The surface that this binder covered on its target, a phage protein from Bacillales, had three neighbouring parts: a loop bearing a tryptophan and a histidine, the edge of a β-strand, and a helical stretch presenting a phenylalanine and a glutamine, with a leucine just beyond. The binder, an 83-residue minibinder, laid its first helix along the loop and paired its first strand with the target's strand.

Target sequence: MKTEFTYKLSPEAKWAHDVKGNAAPVYVKIALNVTEEYATTKYGIAHNILIPFVAEQTLTDESHIQPISLEEYIAETNNE

Starting binder sequence: MSEERKRLLKRIRELIAEQLAYSKLLAETTDEEEKEEYAEKLEKIKRELKEVAEELASEASSKGGGALIEIHAPDFSFAFAVN

Modelled complex:
Amino acid sequence: MKTEFTYKLSPEAKWAHDVKGNAAPVYVKIALNVTEEYATTKYGIAHNILIPFVAEQTLTDESHIQPISLEEYIAETNNE
Amino acid sequence: MSEERKRLLKRIRELIAEQLAYSKLLAETTDEEEKEEYAEKLEKIKRELKEVAEELASEASSKGGGALIEIHAPDFSFAFAVN
């Protein structure tokens, strides 16, 4: 099943800035196919294990990467 | 990660840093000629950022990768696949 792991890169990662020029967070989603059992029993573990992967793919230090809920990701990326 | 993908990501980060620098200069200046110059540079940076993000997405989609990564920010978003 398709499973989504979501992260917030802190403003210190300097990936983005707001309209005033202040550093702003960015949001990252990783979509993977895993078994339904893995998704229901190991999501939290995988969420943390993937932090180094996110760091590598974004050229960002792990200290700036925070796992967040899919609900928070949707709220932050779909709001105007 | 391929060297091409790393280079494209590094370029995106460079463009974001330049965008920030010129945004601050534009906000601070009272000279109309400087305002016009900085605004023009910001527009060029915005175009280059879009072009590099599109190149990154095109490079990744040719592989059909096992994972999709999406990055969302206030002024841009892009996605690419990895194996």

All structures and binding changes described here came from computational modelling, and none was measured. Each design was made by editing the template, meaning the best binder up to that point, and was compared with it. At first the template was the starting binder.

## Design 1: Lys10→Phe

Lys10→Phe was predicted to leave binding about the same. In the binder's first helix, Lys10 had only grazed the target's Leu59, whereas the phenylalanine rested against it. An aromatic ring is a reasonable partner for leucine, but this added hydrophobic contact brought no clear benefit, and the template kept its lysine.

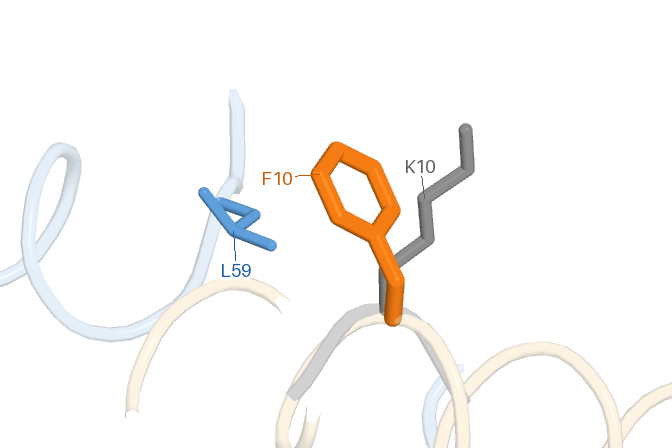
Lys10→Phe beside the target's Leu59, with the old side chain in gray, the new one in orange and target residues in blue. Only one of the repeated predictions is pictured each time, with dashes for its possible hydrogen bonds; a bond that most other predictions lack is treated as absent in the text.

## Design 2: Arg13→Tyr

With Arg13→Tyr, the binder was predicted to bind more weakly. From the first helix, Arg13 had hydrogen-bonded to the backbone of the target's Ala13 and Leu59 while lying against its Trp15. The tyrosine variant could not be placed reliably on the target, so its contacts were unknown. Arginine's long, flexible side chain ends in several hydrogen-bond donors, and a rigid ring with one hydroxyl probably could not bridge the same sites. The edit was dropped.

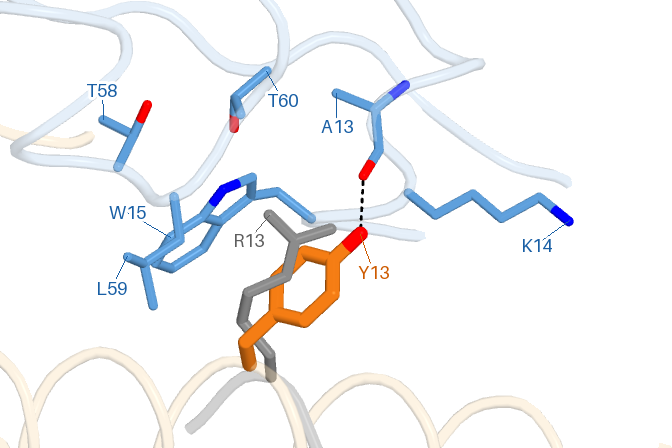
Arg13→Tyr with the target's Ala13, Trp15, Leu59 and their neighbours.

## Design 3: Lys24→Phe

Lys24→Phe was predicted to weaken binding. Lys24, farther along the first helix, had made only glancing contact with the target's Gly21, and the variant yielded no trustworthy bound arrangement. A large hydrophobic ring may be ill suited to this polar stretch of target loop, though so faint an original contact explained little. Lysine stayed.

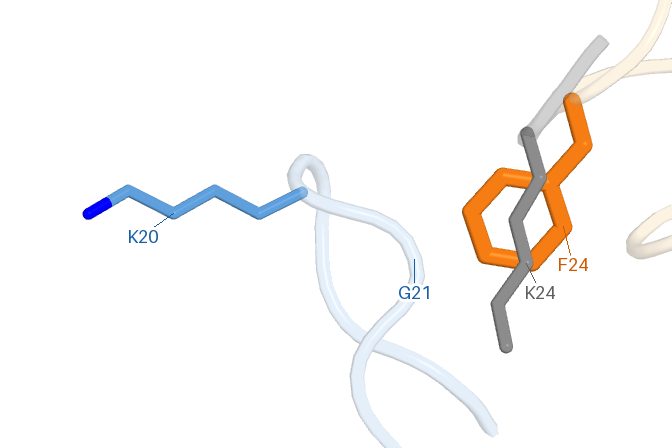
Lys24→Phe near the target's Lys20 and Gly21.

## Design 4: Glu70→Met

Predicted binding was essentially unchanged by Glu70→Met. In the binder's first strand, Glu70 had met the target's Lys29 through backbone hydrogen bonding, side-chain packing and a salt bridge. Methionine gave up the salt bridge but retained the rest.

Elsewhere, the backbone of binder Leu20 gained a hydrogen bond to target His17, while binder His72 lost hold of target Tyr73 and binder Met1 left target Glu56. The charge pair appeared dispensable, perhaps because exposed salt bridges compete with water. The template was retained.

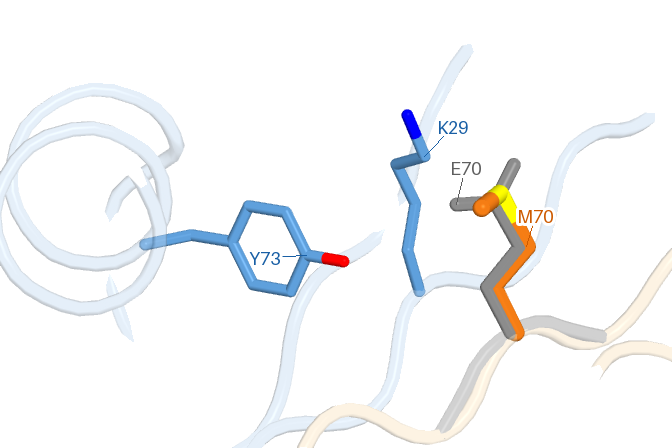
Glu70→Met with the target's Lys29 and Tyr73.

## Design 5: Pro74→Leu

Pro74→Leu made little difference to predicted binding. In the loop between the binder's strands, Pro74 had lightly brushed the target's Ala16, Ala24 and Pro25. Leucine instead leaned on target Asp18, a charged and unpromising partner for a hydrocarbon side chain. Binder His72 also lost its contacts with target Tyr73, and binder Phe76 slipped off target Trp15. Contacts had been rearranged without net gain, and proline remained.

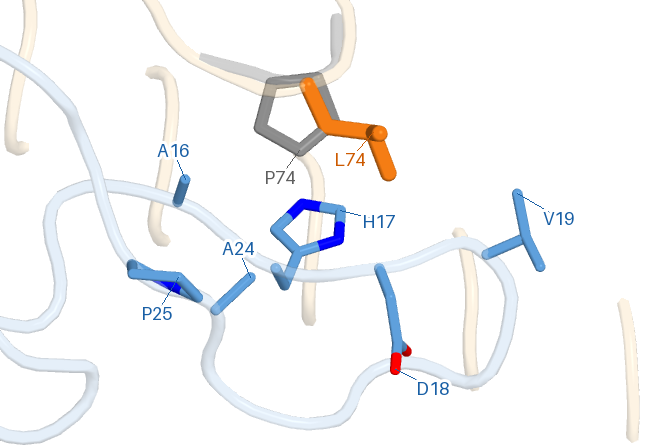
Pro74→Leu among the target's Ala16, Asp18, Ala24 and Pro25.

## Design 6: Glu70→Leu + Val82→Thr

The pair Glu70→Leu + Val82→Thr was predicted to bind about as well as the template. Like methionine before it, Leu70 preserved the backbone pairing and packing with the target's Lys29 without a salt bridge. In the binder's second strand, Thr82 maintained valine's contact with target Phe53 and also reached Gln57.

Binder His72 again parted from target Tyr73, and binder Ala73 from target Val26. The two edits could have offset each other, but the result agreed with position 70 not needing a charge. Neither was carried forward.

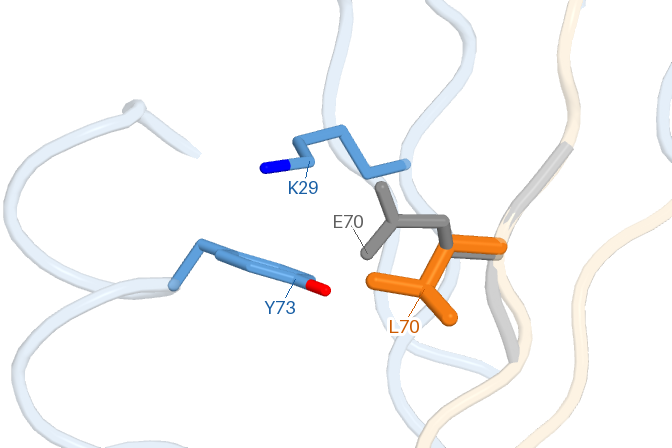
Glu70→Leu shown with the target's Lys29 and Tyr73.

## Design 7: Ala73→Gly

Ala73→Gly was predicted to strengthen binding. Ala73, at the end of the binder's first strand, had pressed against the target's Val26, which glycine only skimmed. In exchange, the binder's Pro74 and Phe76 both settled against target Ala16, although binder Met1 lost contact with target Glu56.

Glycine lacks a side chain and permits backbone angles unfavorable for other residues. Either property might have let the adjoining binder loop sit closer to the target. This design became the template.

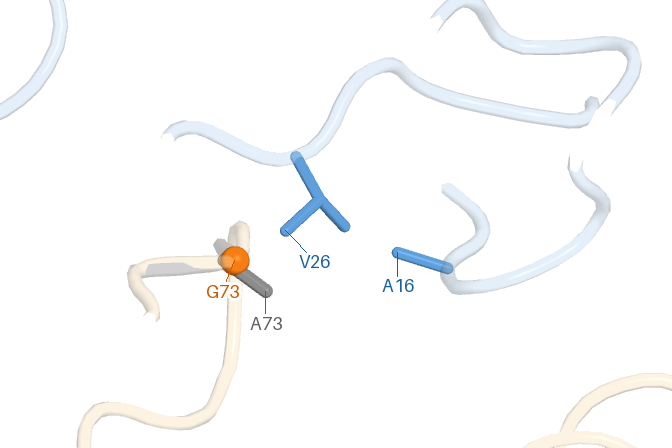
Ala73→Gly beside the target's Ala16 and Val26.

## Design 8: Leu20→Gly + Ser23→Ala

A binder carrying Leu20→Gly + Ser23→Ala was predicted to bind more tightly. Both positions lay in the first helix. Leu20 had rested on the target's His17 and Gly21, and glycine kept only slight contact with them. Ser23 had lacked a consistent partner, whereas alanine lightly touched the target loop from Asp18 to Gly21. Binder Arg13 lost its hydrogen bond to the backbone of target Leu59.

Removing leucine's bulk may have let the helix approach the loop, while alanine, which favors helices, may have partly compensated for glycine's flexibility. Because the edits came together, neither could be credited alone. Both entered the template.

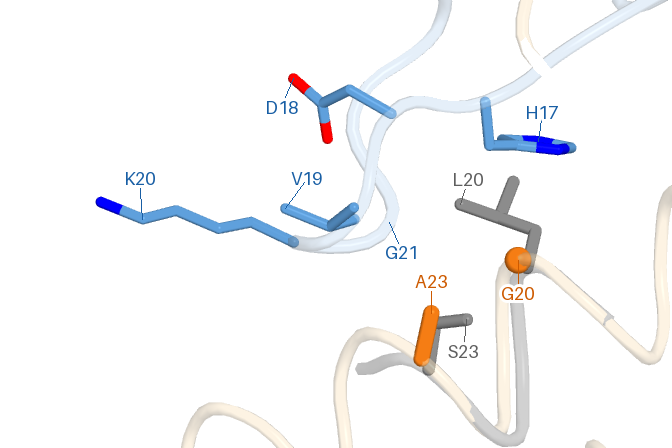
Leu20→Gly + Ser23→Ala along the target loop from His17 to Gly21.

## Design 9: Lys6→Leu

Lys6→Leu neither strengthened nor weakened predicted binding appreciably. Near the start of the first helix, leucine nestled against the target's Leu59, which lysine had scarcely reached. As with Phe10, a more hydrophobic partner for this leucine offered no clear advantage, and the edit was not kept.

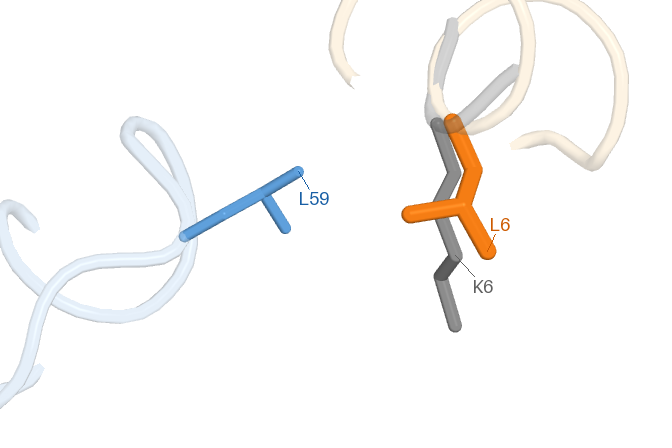
Lys6→Leu next to the target's Leu59.

## Design 10: Phe80→Ala

The model predicted weaker binding for Phe80→Ala. Phe80, in the binder's second strand, had only a marginal contact with the target's Gln57, and alanine had no lasting contact at all. Binder Ile69 shifted from target Phe53 to Val28, and binder Arg5 gained a hydrogen bond to target Gln57.

The movement of Ile69 suggested an indirect role for the ring, perhaps supporting the binder residues that met the target. A residue with little direct contact can still shape an interface. Phe80 was retained.

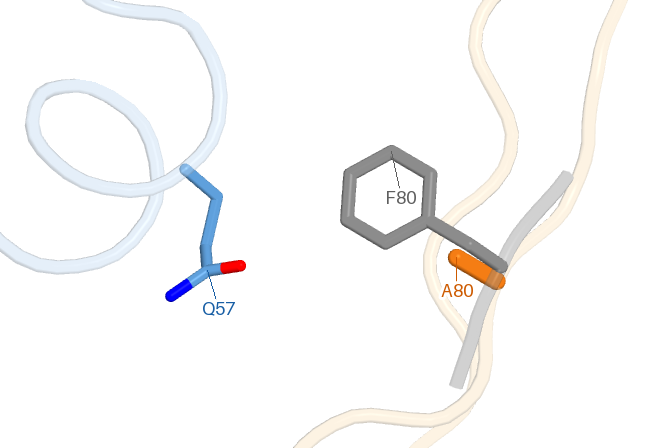
Phe80→Ala near the target's Gln57.

## Design 11: Arg13→Pro

Arg13→Pro was predicted to weaken binding greatly. In this template, Arg13 hydrogen-bonded to the backbone of the target's Ala13 and lay against its Trp15 and Leu59. No dependable bound structure emerged with proline. Like tyrosine, it removed arginine's reach and hydrogen-bonding tip. It also lacks the backbone NH that a helix relies on, so distortion of the first helix may have compounded the loss. The template was unchanged.

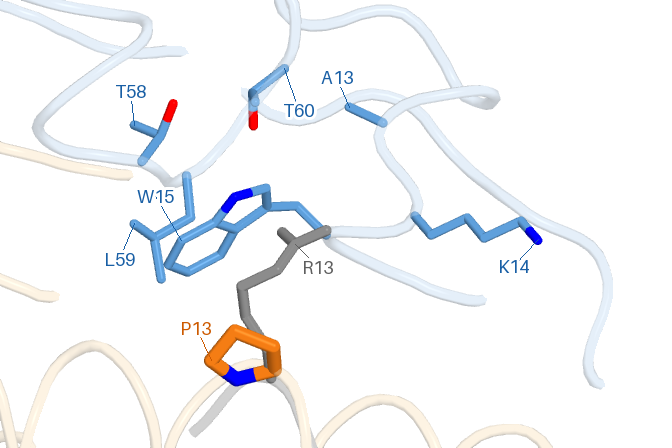
Arg13→Pro with the target's Ala13, Trp15, Leu59 and adjacent residues.

## Design 12: Val82→Ala

After Val82→Ala, predicted binding stayed roughly level. Valine had contacted the target's Phe53, and the smaller alanine touched both Phe53 and Gln57. Binder Ala67 also came to rest on Phe53. Together with the earlier threonine variant, this suggested that the end of the second strand accepted several small side chains. Valine stayed in the template.

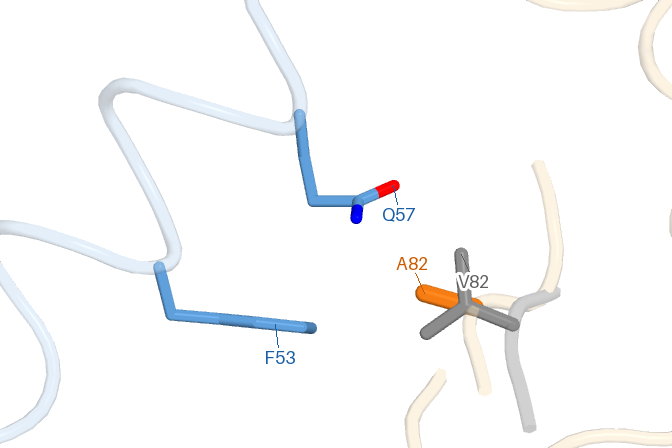
Val82→Ala beside the target's Phe53 and Gln57.

## Design 13: Lys24→Asn + Asp75→Pro

Together, Lys24→Asn + Asp75→Pro were predicted to weaken binding. Asn24 in the first helix brushed the target's Lys20 and Gly21 much as lysine had, and Pro75 in the binder's loop remained, like aspartate, just within reach of target His17.

The visible loss was next door, where binder Phe76 came away from target Trp15. Proline may have reshaped that loop, but asparagine is also less favorable in helices than lysine, so the cause could not be assigned. Both edits were discarded.

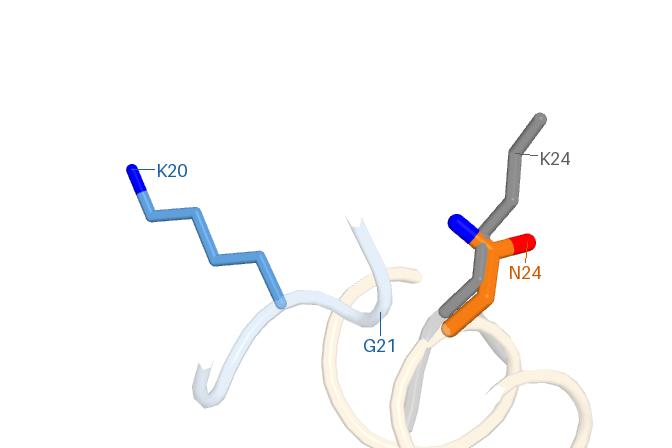
Lys24→Asn near the target's Lys20 and Gly21.

## Design 14: Gln19→Ser

For Gln19→Ser, the prediction was tighter binding. Gln19, in the first helix, had hydrogen-bonded to the target's His17 in the starting binder, but had no consistent contact in the current template. Serine sat against His17 and restored a hydrogen bond to it. Binder Arg13 also recovered its bond to the backbone of target Leu59.

If the earlier edits had brought the helix nearer the target loop, a short polar side chain may have fitted the remaining space better than a long one. This design became the template.

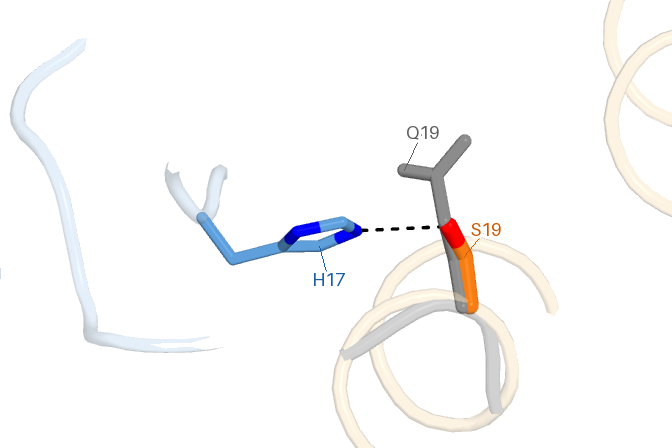
Gln19→Ser beside the target's His17.

## Design 15: Ile16→Trp

The Ile16→Trp variant was predicted to bind more weakly. Ile16, in the first helix, had lain against the target's Trp15, and the new tryptophan reached both Trp15 and Ala16. However, binder Ile12 lost its packing with target Trp15, Ser19 with target His17, and Leu9 with target Leu59, although binder Lys10 now met that leucine. Losses spread along the helix suggested that the bulky ring had pushed it out of position. Isoleucine was kept.

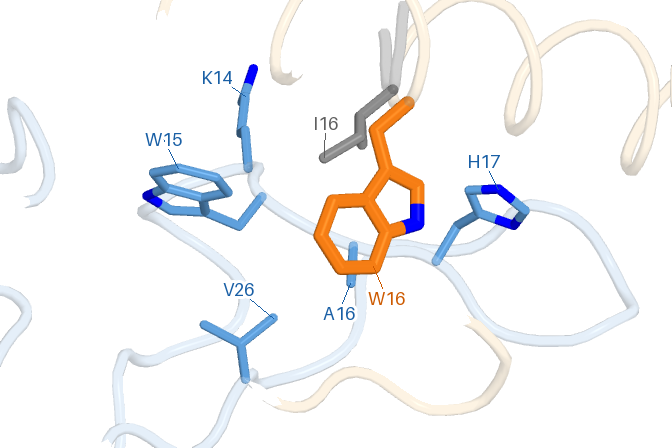
Ile16→Trp with the target's Trp15, Ala16, His17 and Val26.

## Design 16: Lys24→Arg

Lys24→Arg was predicted to have little effect on binding. Lysine had hovered at the edge of the target's Lys20, Gly21 and Asn22, while arginine donated a hydrogen bond to the Gly21 backbone. That bond, probably exposed to water, gave no clear gain. Still, arginine was tolerated where phenylalanine had not been, consistent with a preference for a long, charged side chain. The edit was not adopted.

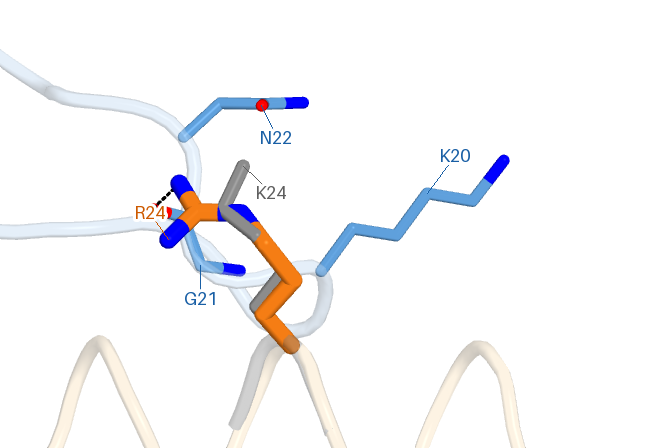
Lys24→Arg with the target's Lys20, Gly21 and Asn22.

## The final binder and what the predictions favored

The best binder was design 14, carrying Gln19→Ser + Leu20→Gly + Ser23→Ala + Ala73→Gly. It was predicted to bind far more tightly than the starting binder, and its interface was modelled with confidence.

Final binder sequence: MSEERKRLLKRIRELIAESGAYAKLLAETTDEEEKEEYAEKLEKIKRELKEVAEELASEASSKGGGALIEIHGPDFSFAFAVN

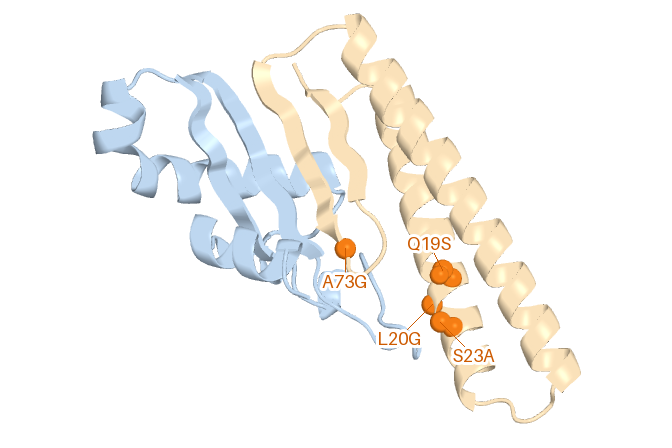
The whole final complex, with the target in pale blue, the binder in pale orange and the side chains that differ from the start as orange spheres.

The predictions favored surrounding the target's Trp15 with hydrophobic side chains, supplied by binder Ile12, Ile16, Ile71, Phe76 and Phe78. They also favored arginine at binder position 13, lying against that ring and bonding to the backbone of target Ala13 and Leu59.

Along the target's strand, binder Leu68, Glu70 and His72 paired through their backbones with Ala31, Lys29 and Tyr27, and position 70 did not appear to need its charge. Binder Ile69 and Val82 covered target Phe53 and Gln57, with smaller or polar replacements tolerated at 82 and the ring of Phe80 apparently providing support.

Near the target loop from Ala16 to Gly21, the predictions favored small binder residues: serine at 19 and glycine at 20, both hydrogen-bonded to target His17 (glycine through its backbone), alanine at 23 as tested alongside Gly20, and glycine at 73. Lysine or arginine suited position 24.

Extra hydrophobic contact with target Leu59 brought no predicted reward. The changes to avoid were tyrosine or proline at 13, large rings at 16 or 24, alanine at 80, and the combination of Asn24 with Pro75. Every step that improved predicted binding had made side chains smaller, suggesting that this surface favored a close fit over added bulk.